# Nanobody substitutions against a signal recognition particle target

The target was a signal recognition particle sequence from Hyphomicrobiales.

Target sequence: MKGILTAIAVFGFCTAAQASDVKSSQLANRLGSVLASEEACGLTYDQGAIEKFISANVAADDMSFPSMLDVMTNGNRVSLERMSPSQKTAHCTQVRRVAKSYKFVN

Starting nanobody, numbered sequentially rather than by an antibody scheme: EVQLVESGGGVVQPGGSLRLSCAASGFTFSTSNTYWYRQAAGIERELIATISRTGMTYYVDSVKGRFTISRDNSENTMYLQMNSLRAEDTGLYYCARMENYLSEKAYWGQGTLVTVSS

Predicted structure:
């Protein structure tokens, strides 16, 4: 019993663990919300700032981050379509603040 | 006030099936992106599957086609149906929820143990 867990978990984890990092999925959730809101909130993000943000915050060998970000961005986009006008206004007010903090907008 | 409680773990033979449940209080699944993670002994937690608040799903390659994430909003419960289980699926399974929208926080359950052994 012990040998089965040790052998499989250790070797599999070393090659796949980077793809499933908890911190990476948390960042994909936050960034996905911000990216999904660009069009819906009438914002125009600085593309260089996005690139700089990802380069600074995502490990170059994180192979799962782009797919996770895509899922989170698309899921959040669908959610935005269901908001009432007042809910969207409240949401976009907060998105503007976060986007400014990330330097995506002035 | 947010709580997540996993259940449904157990011992199963290779090729078997289990259904894990994640019961939530203090929030509703329709307002949050939620996740299943697993942790084998001695390694960091790995993502298994996610379901967005609007029902979009993602699975890591190692479980795609074998595992299905779902939820029942009327019971405020998320599920992970695990089929064709393998020894490498052994581990402690956690559900997790991100705080809504622009969250930097995750809430975790205590985990439920899945052991796949012959």
């Amino acid at each position: 019993m012990k040998g089965i867990l040790t052998a499989i978990a250790v070797f599999g984890f070393c090659t796949a663990a980077q793809a499933s990092d908890v911190k990476s999925s948390q960042l994909a959730n936050r960034l996905g919300s911000v990216l999904a809101s660009e069009e819906a909130c009438g914002l125009t993000y600085d593309q260089g700032a996005i690139e700089k943000f990802i380069s600074a915050n995502v490990a170059a060998d994180d192979m799962s981050f782009p797919s996770m970000l895509d899922v989170m961005t698309n899921g959040n986009r669908v959610s935005l379509e269901r908001m009432s006008p007042s809910q969207k206004t409240a949401h976009c007010t907060q998105v503007r603040r976060v986007a400014k903090s990330y330097k995506f907008v002035n | 006030e947010v709580q997540l409680v996993e259940s449904g773990g157990g011992v199963v033979q290779p090729g078997g099936s289990l259904r894990l449940s994640c019961a939530a209080s203090g929030f509703t699944f329709s307002t949050s992106n939620t996740y299943w993670y697993r942790q084998a002994a001695g390694i960091e937690r790995e993502l298994i599957a996610t379901i967005s608040r609007t029902g979009m799903t993602y699975y890591v390659d190692s479980v795609k086609g074998r595992f299905t994430i779902s939820r029942d909003n009327s019971e405020n419960t998320m599920y992970l149906q695990m089929n064709s289980l393998r020894a490498e699926d052994t581990g402690l399974y956690y559900c997790a929820r991100m705080e809504n929208y622009l969250s930097e926080k995750a809430y975790w359950g205590q985990g439920t143990l899945v052991t796949v052994s012959s």

All structures and binding outcomes here were predicted, and none was tested by experiment.

## Trial 1: Arginine at 35

The variant with arginine in place of Tyr35, in CDR1, was predicted to lower affinity. The tyrosine had hydrogen-bonded to target Asn29 and rested against target Met72, whereas the variant could not be placed reliably. A flexible, charged side chain may have suited this partly nonpolar site less well than a ring.

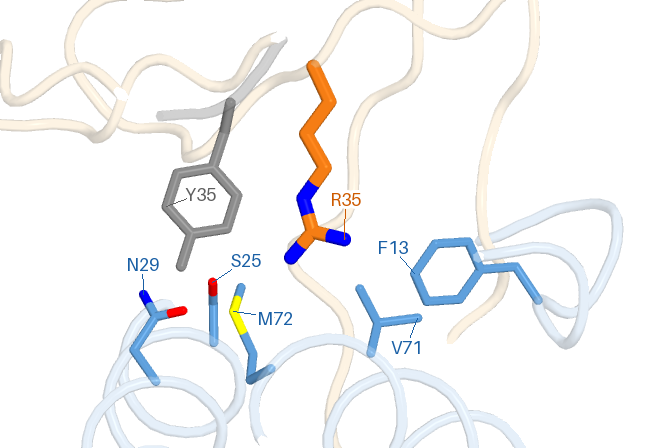
Arginine (orange) in place of Tyr35 (gray), with target residues including Ser25, Asn29 and Met72 in blue. Throughout, dashed lines are the polar contacts of just the one model drawn; the description keeps to bonds found in a majority of the models.

## Trial 2: Serine at 98

Serine in place of Met98, in CDR3, appeared to improve predicted binding greatly. Methionine had only packed against target Gln26 and Asn29, while serine hydrogen-bonded to both. Binder Tyr35 and Tyr37 also gained contact with target Gln26, suggesting that a small polar residue let the surfaces fit more closely. Ser98 entered the parent sequence, the best design so far.

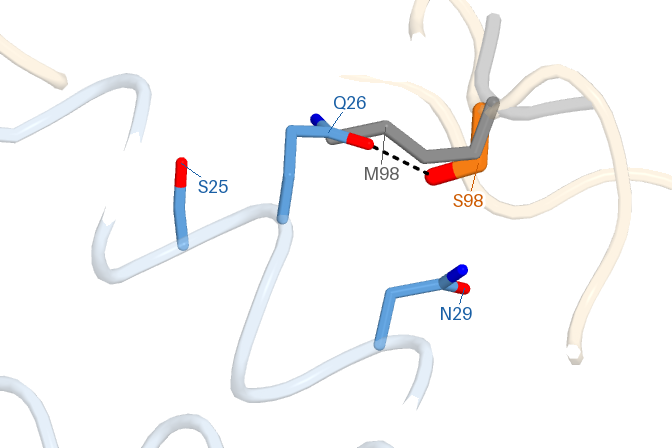
Serine in place of Met98, beside target Ser25, Gln26 and Asn29.

## Trial 3: Leucine at 33, tyrosine at 103

The binder with leucine in place of Asn33 (CDR1) and tyrosine in place of Ser103 (CDR3) fell far below the parent sequence in predicted binding. Both original residues had hydrogen-bonded to target Asn29, Ser103 through its backbone. No dependable complex emerged. Added bulk may have crowded this polar site, but the substitutions' effects could not be separated.

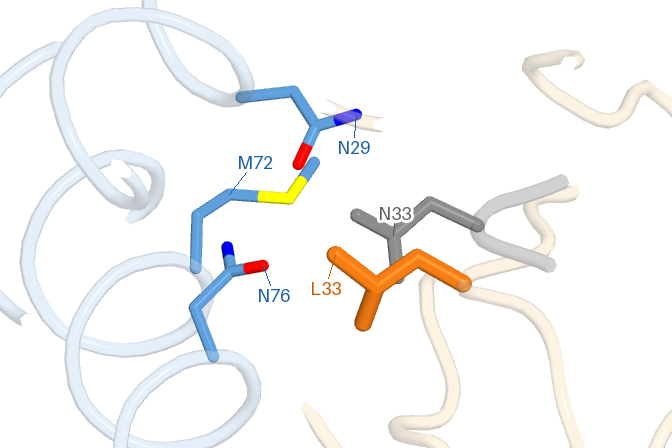
Leucine in place of Asn33, near target Asn29, Met72 and Asn76.

## Trial 4: Lysine at 100

Lysine in place of Asn100, in CDR3, probably impaired binding severely, according to the prediction. The backbone of Asn100 had hydrogen-bonded to target Asn29, and the variant's position on the target was uncertain. Lysine has the same backbone groups, so its length or charge may have disturbed the loop.

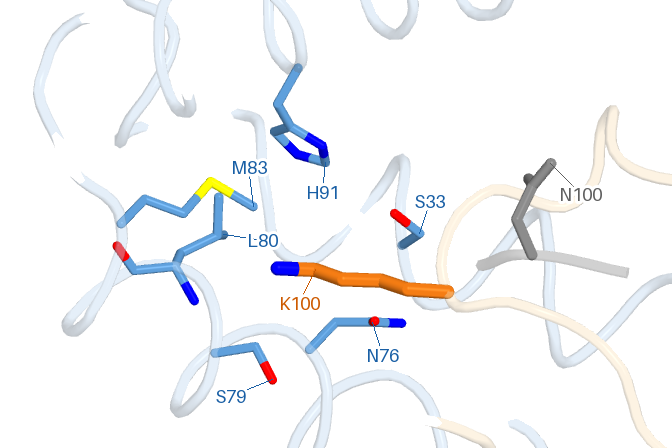
Lysine in place of Asn100, overlaid on the parent complex near target Ser33, Asn76 and Met83.

## Trial 5: Isoleucine at 52

The variant with isoleucine in place of Ser52, in CDR2, was computed to enhance affinity. Serine had only grazed target Val71, whereas isoleucine packed against target Val71 and Met72. Covering this hydrophobic patch plausibly outweighed the loss of the hydrogen bond from binder Ser98 to target Asn29. Ile52 was carried forward.

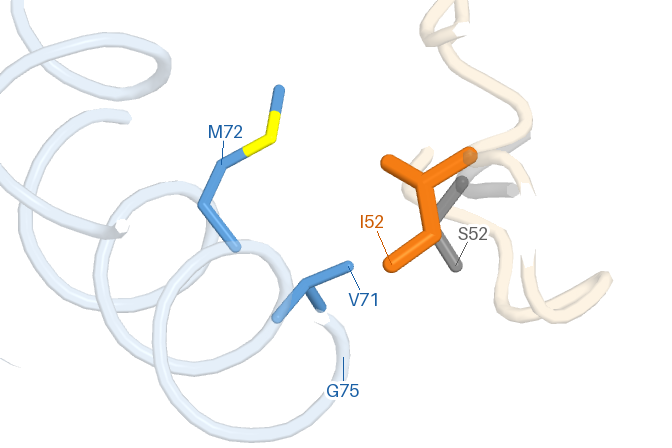
Isoleucine in place of Ser52, with target Val71, Met72 and Gly75.

## Trial 6: Serine at 106

Serine in place of Ala106, in CDR3, appeared to weaken modelled binding sharply. A marginal contact with target Gln26 became a hydrogen bond, but other contacts shifted. Binder Tyr35 lost its packing against target Gln26, binder Ile52 lost target Val71, and binder Glu44 came near the similarly charged target Asp21. These changes may have cost more than the new contacts supplied.

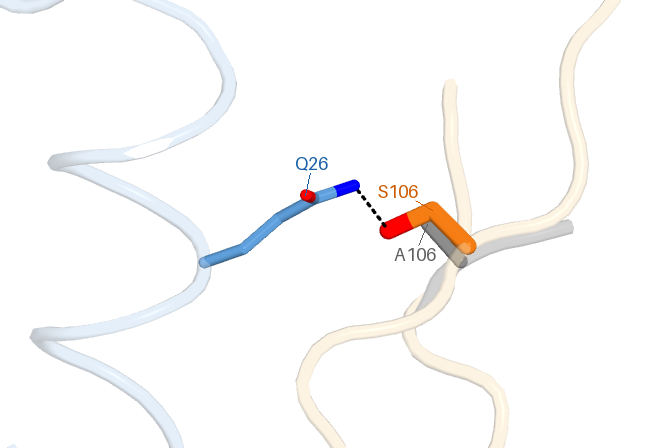
Serine in place of Ala106, next to target Gln26.

## Trial 7: Phenylalanine at 101

The binder with phenylalanine in place of Tyr101, in CDR3, was predicted to outbind the parent sequence. The backbone hydrogen bond to target Ser33 remained, while the hydrogen bond and packing with target His91 disappeared. Binder Arg45 gained packing against target Val22, but the contacts did not clearly explain the improvement. Phe101 was kept.

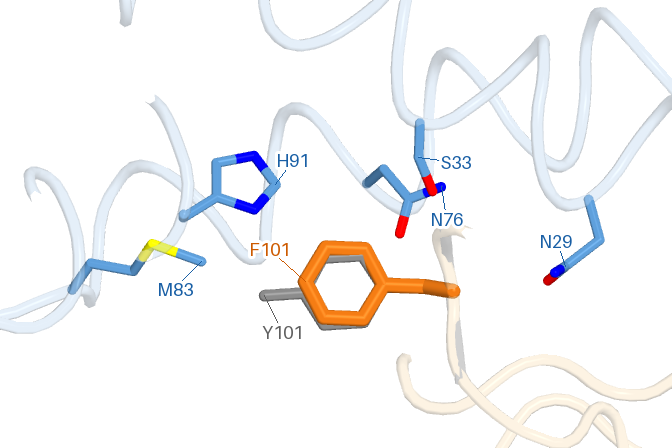
Phenylalanine in place of Tyr101, near target Ser33, Met83 and His91.

## Trial 8: Lysine at 100

Lysine in place of Asn100, now on the parent sequence carrying Ile52 and Phe101, probably made binding much weaker, as modelled. Asn100 had still made its backbone hydrogen bond to target Asn29, and the variant again lacked a reliable placement. The intervening substitutions had apparently made lysine no easier to accommodate.

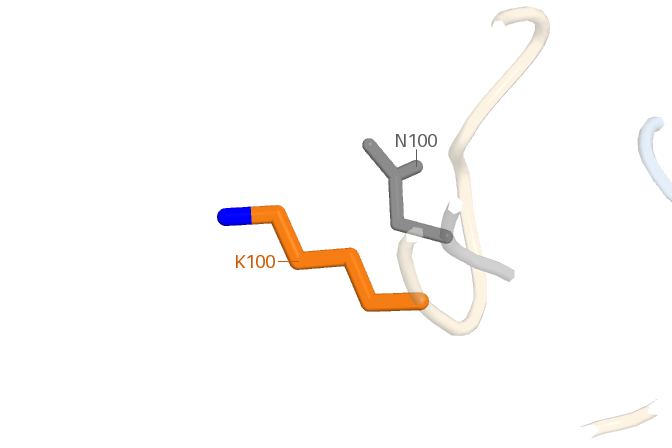
Lysine in place of Asn100, with no target residue close enough to show.

## Trial 9: Glycine at 33

The variant with glycine in place of Asn33 was predicted to have far lower affinity. Glycine removed the CDR1 side chain at a position that had hydrogen-bonded to target Asn29, and no convincing complex formed. Losing that bond, perhaps along with a looser loop, was a likely cause.

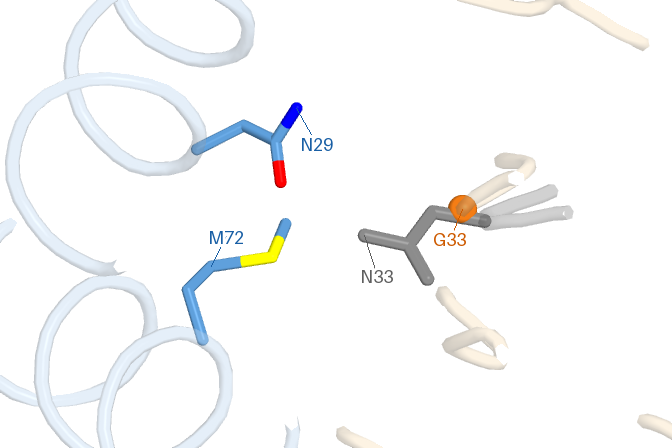
Glycine in place of Asn33, with target Asn29 and Met72.

## Trial 10: Methionine at 98

Methionine in place of Ser98, a return to the starting residue, appeared to impair predicted binding greatly. Packing against target Gln26 and Asn29 replaced serine's hydrogen bond to Gln26. Binder Tyr35 and Tyr37 also lost their contacts with that glutamine, although Tyr35 regained its bond to target Asn29. This largely mirrored trial 2 and supported a role for the network around target Gln26.

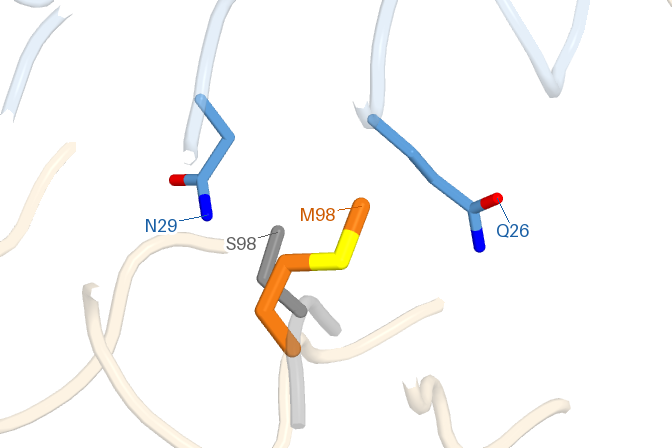
Methionine in place of Ser98, beside target Gln26 and Asn29.

## Trial 11: Isoleucine at 104

The binder with isoleucine in place of Glu104, in CDR3, was predicted to underperform the parent sequence by a wide margin. Glutamate had formed a salt bridge with target Arg30, hydrogen-bonded to target Tyr102 and packed against target Gln26, Leu27 and Arg30. Isoleucine could supply neither polar interaction, which may explain why no clear binding arrangement emerged.

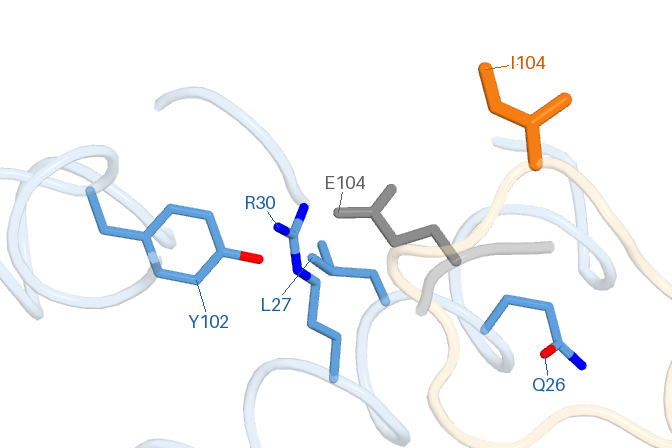
Isoleucine in place of Glu104, overlaid on the parent complex with target Gln26, Leu27, Arg30 and Tyr102.

## Trial 12: Lysine at 98

Lysine in place of Ser98 probably weakened binding greatly, judging by the computation. Serine had hydrogen-bonded to target Gln26, while the lysine variant had no trustworthy placement. Together with the methionine results, this suggested too little room for a long side chain, charged or not.

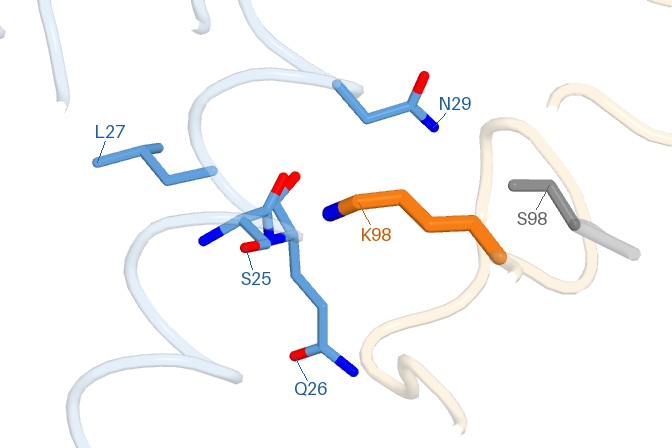
Lysine in place of Ser98, near target Ser25, Gln26, Leu27 and Asn29.

## Trial 13: Methionine at 98, lysine at 100

The variant with methionine in place of Ser98 and lysine in place of Asn100 was computed to lower affinity steeply. The original residues had hydrogen-bonded to target Gln26 and Asn29, respectively, and the new complex was too uncertain to interpret. Each substitution had been unfavorable alone, and neither compensated for the other.

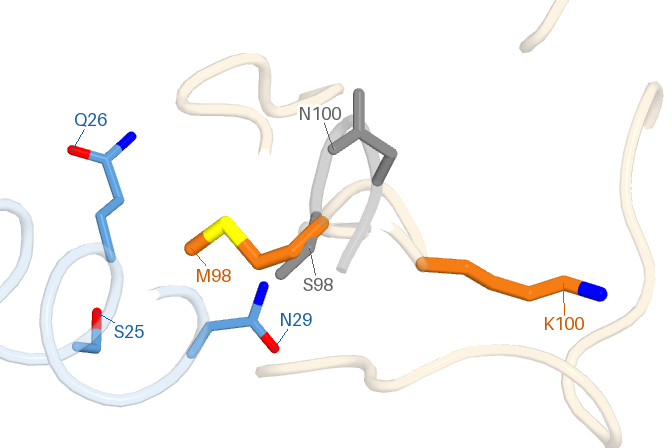
Methionine in place of Ser98 and lysine in place of Asn100, with target Ser25, Gln26 and Asn29.

## Trial 14: Alanine at 102, aspartate at 103

Alanine in place of Leu102 with aspartate in place of Ser103, both in CDR3, appeared to impair modelled binding severely. Leucine had packed against target Ser33, Gln94 and Val95, and the backbones at binder positions 102 and 103 had bonded to target Arg30 and Asn29. The variant could not be positioned with confidence. Lost packing, the added charge or both may have been responsible.

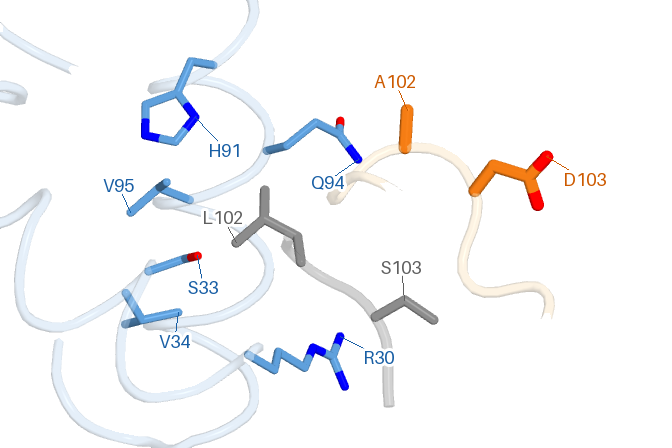
Alanine in place of Leu102 and aspartate in place of Ser103, overlaid on the parent complex near target Arg30, Ser33, Gln94 and Val95.

## Trial 15: Glutamine at 104

The binder with glutamine in place of Glu104 trailed the parent sequence badly in predicted binding, and its complex was poorly defined. Glutamine resembles glutamate in size and can hydrogen-bond, but carries no charge. This pointed to the salt bridge with target Arg30 as the important feature.

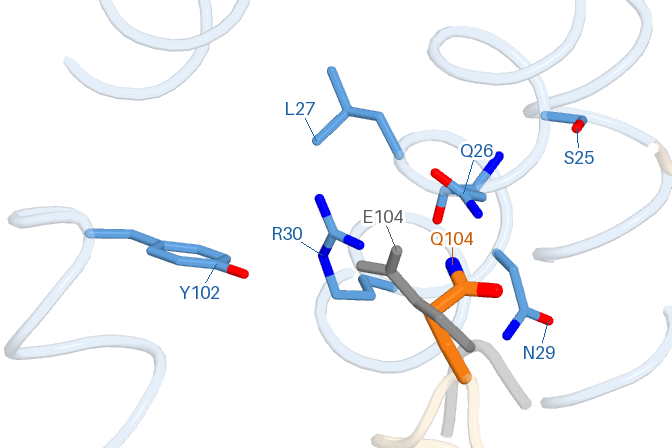
Glutamine in place of Glu104, near target Gln26, Leu27, Arg30 and Tyr102.

## Trial 16: Phenylalanine at 104

Phenylalanine in place of Glu104 probably reduced binding drastically, going by the prediction. No reliable complex was obtained. The ring offered packing surface but could not reproduce the salt bridge to target Arg30 or the hydrogen bond to target Tyr102, again consistent with a need for negative charge.

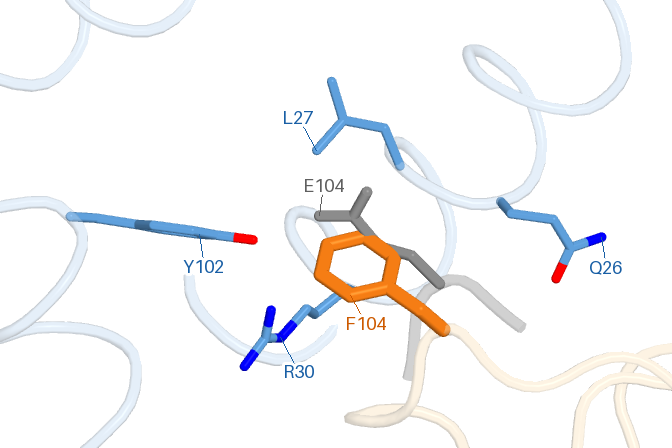
Phenylalanine in place of Glu104, overlaid on the parent complex with target Gln26, Leu27, Arg30 and Tyr102.

## Trial 17: Valine at 54, histidine at 101

The variant with valine in place of Thr54 (CDR2) and histidine in place of Phe101 (CDR3) was predicted to enhance affinity. Valine kept the packing against target Gly75 and Val78, and histidine kept the backbone bond to target Ser33. Binder Ser98 regained its hydrogen bond to target Asn29, while binder Tyr58 lost its bond to target Ser64. Valine may have suited its nonpolar neighbors better, but neither substitution was tested alone. Both joined the parent sequence.

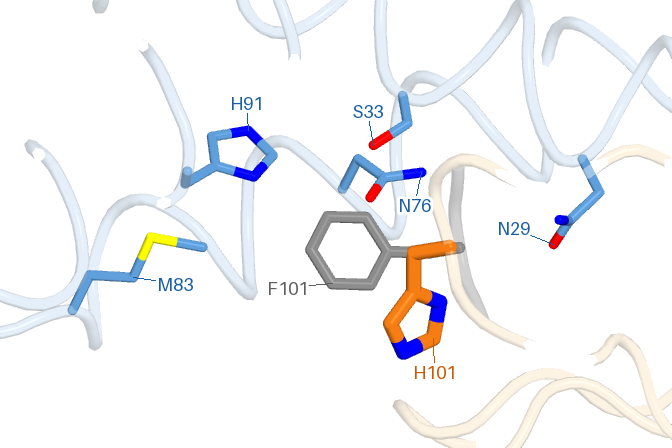
Histidine in place of Phe101, near target Ser33, Met83 and His91.

## Trial 18: Isoleucine at 102

Isoleucine in place of Leu102, in CDR3, appeared to impair predicted binding. It retained the backbone bond to target Arg30 and the packing against target Gln94 and Val95, but exchanged contact with target Ser33 for target Val98. Branching closer to the backbone may have fitted less well, and leucine stayed.

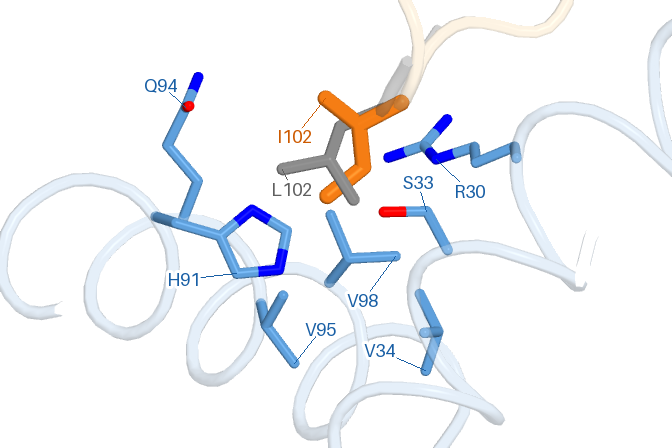
Isoleucine in place of Leu102, with target Arg30, Ser33, Gln94, Val95 and Val98.

## Final design

The best design came from trial 17. It differed from the start by Ile52, Val54, Ser98 and His101, and was predicted to bind far better, with a confidently modelled interface.

Final sequence: EVQLVESGGGVVQPGGSLRLSCAASGFTFSTSNTYWYRQAAGIERELIATIIRVGMTYYVDSVKGRFTISRDNSENTMYLQMNSLRAEDTGLYYCARSENHLSEKAYWGQGTLVTVSS

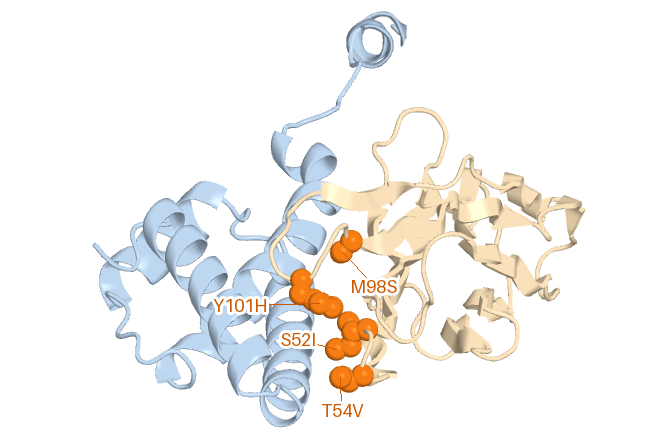
The whole final complex, with the target pale blue, the binder pale orange and the side chains changed from the start as orange spheres.

## What the target wanted from a binder

The predictions favored polar partners along the target helix bearing Gln26, Asn29 and Arg30. On the binder, these were a small hydrogen-bonding serine at 98, asparagines at 33 and 100, tyrosine at 35 and a negatively charged glutamate at 104.

Hydrophobic side chains were favored at binder position 52, where isoleucine met target Val71 and Met72, and at 102, where leucine met target Gln94 and Val95. Binder position 101 bonded through its backbone and accepted several aromatic residues, with His101 and Val54 supported only as a pair.

The predictions argued against long side chains at binder position 98, neutral ones at 104, glycine at 33, arginine at 35, lysine at 100, isoleucine at 102 and serine at 106, where an added hydrogen bond came with lost packing elsewhere.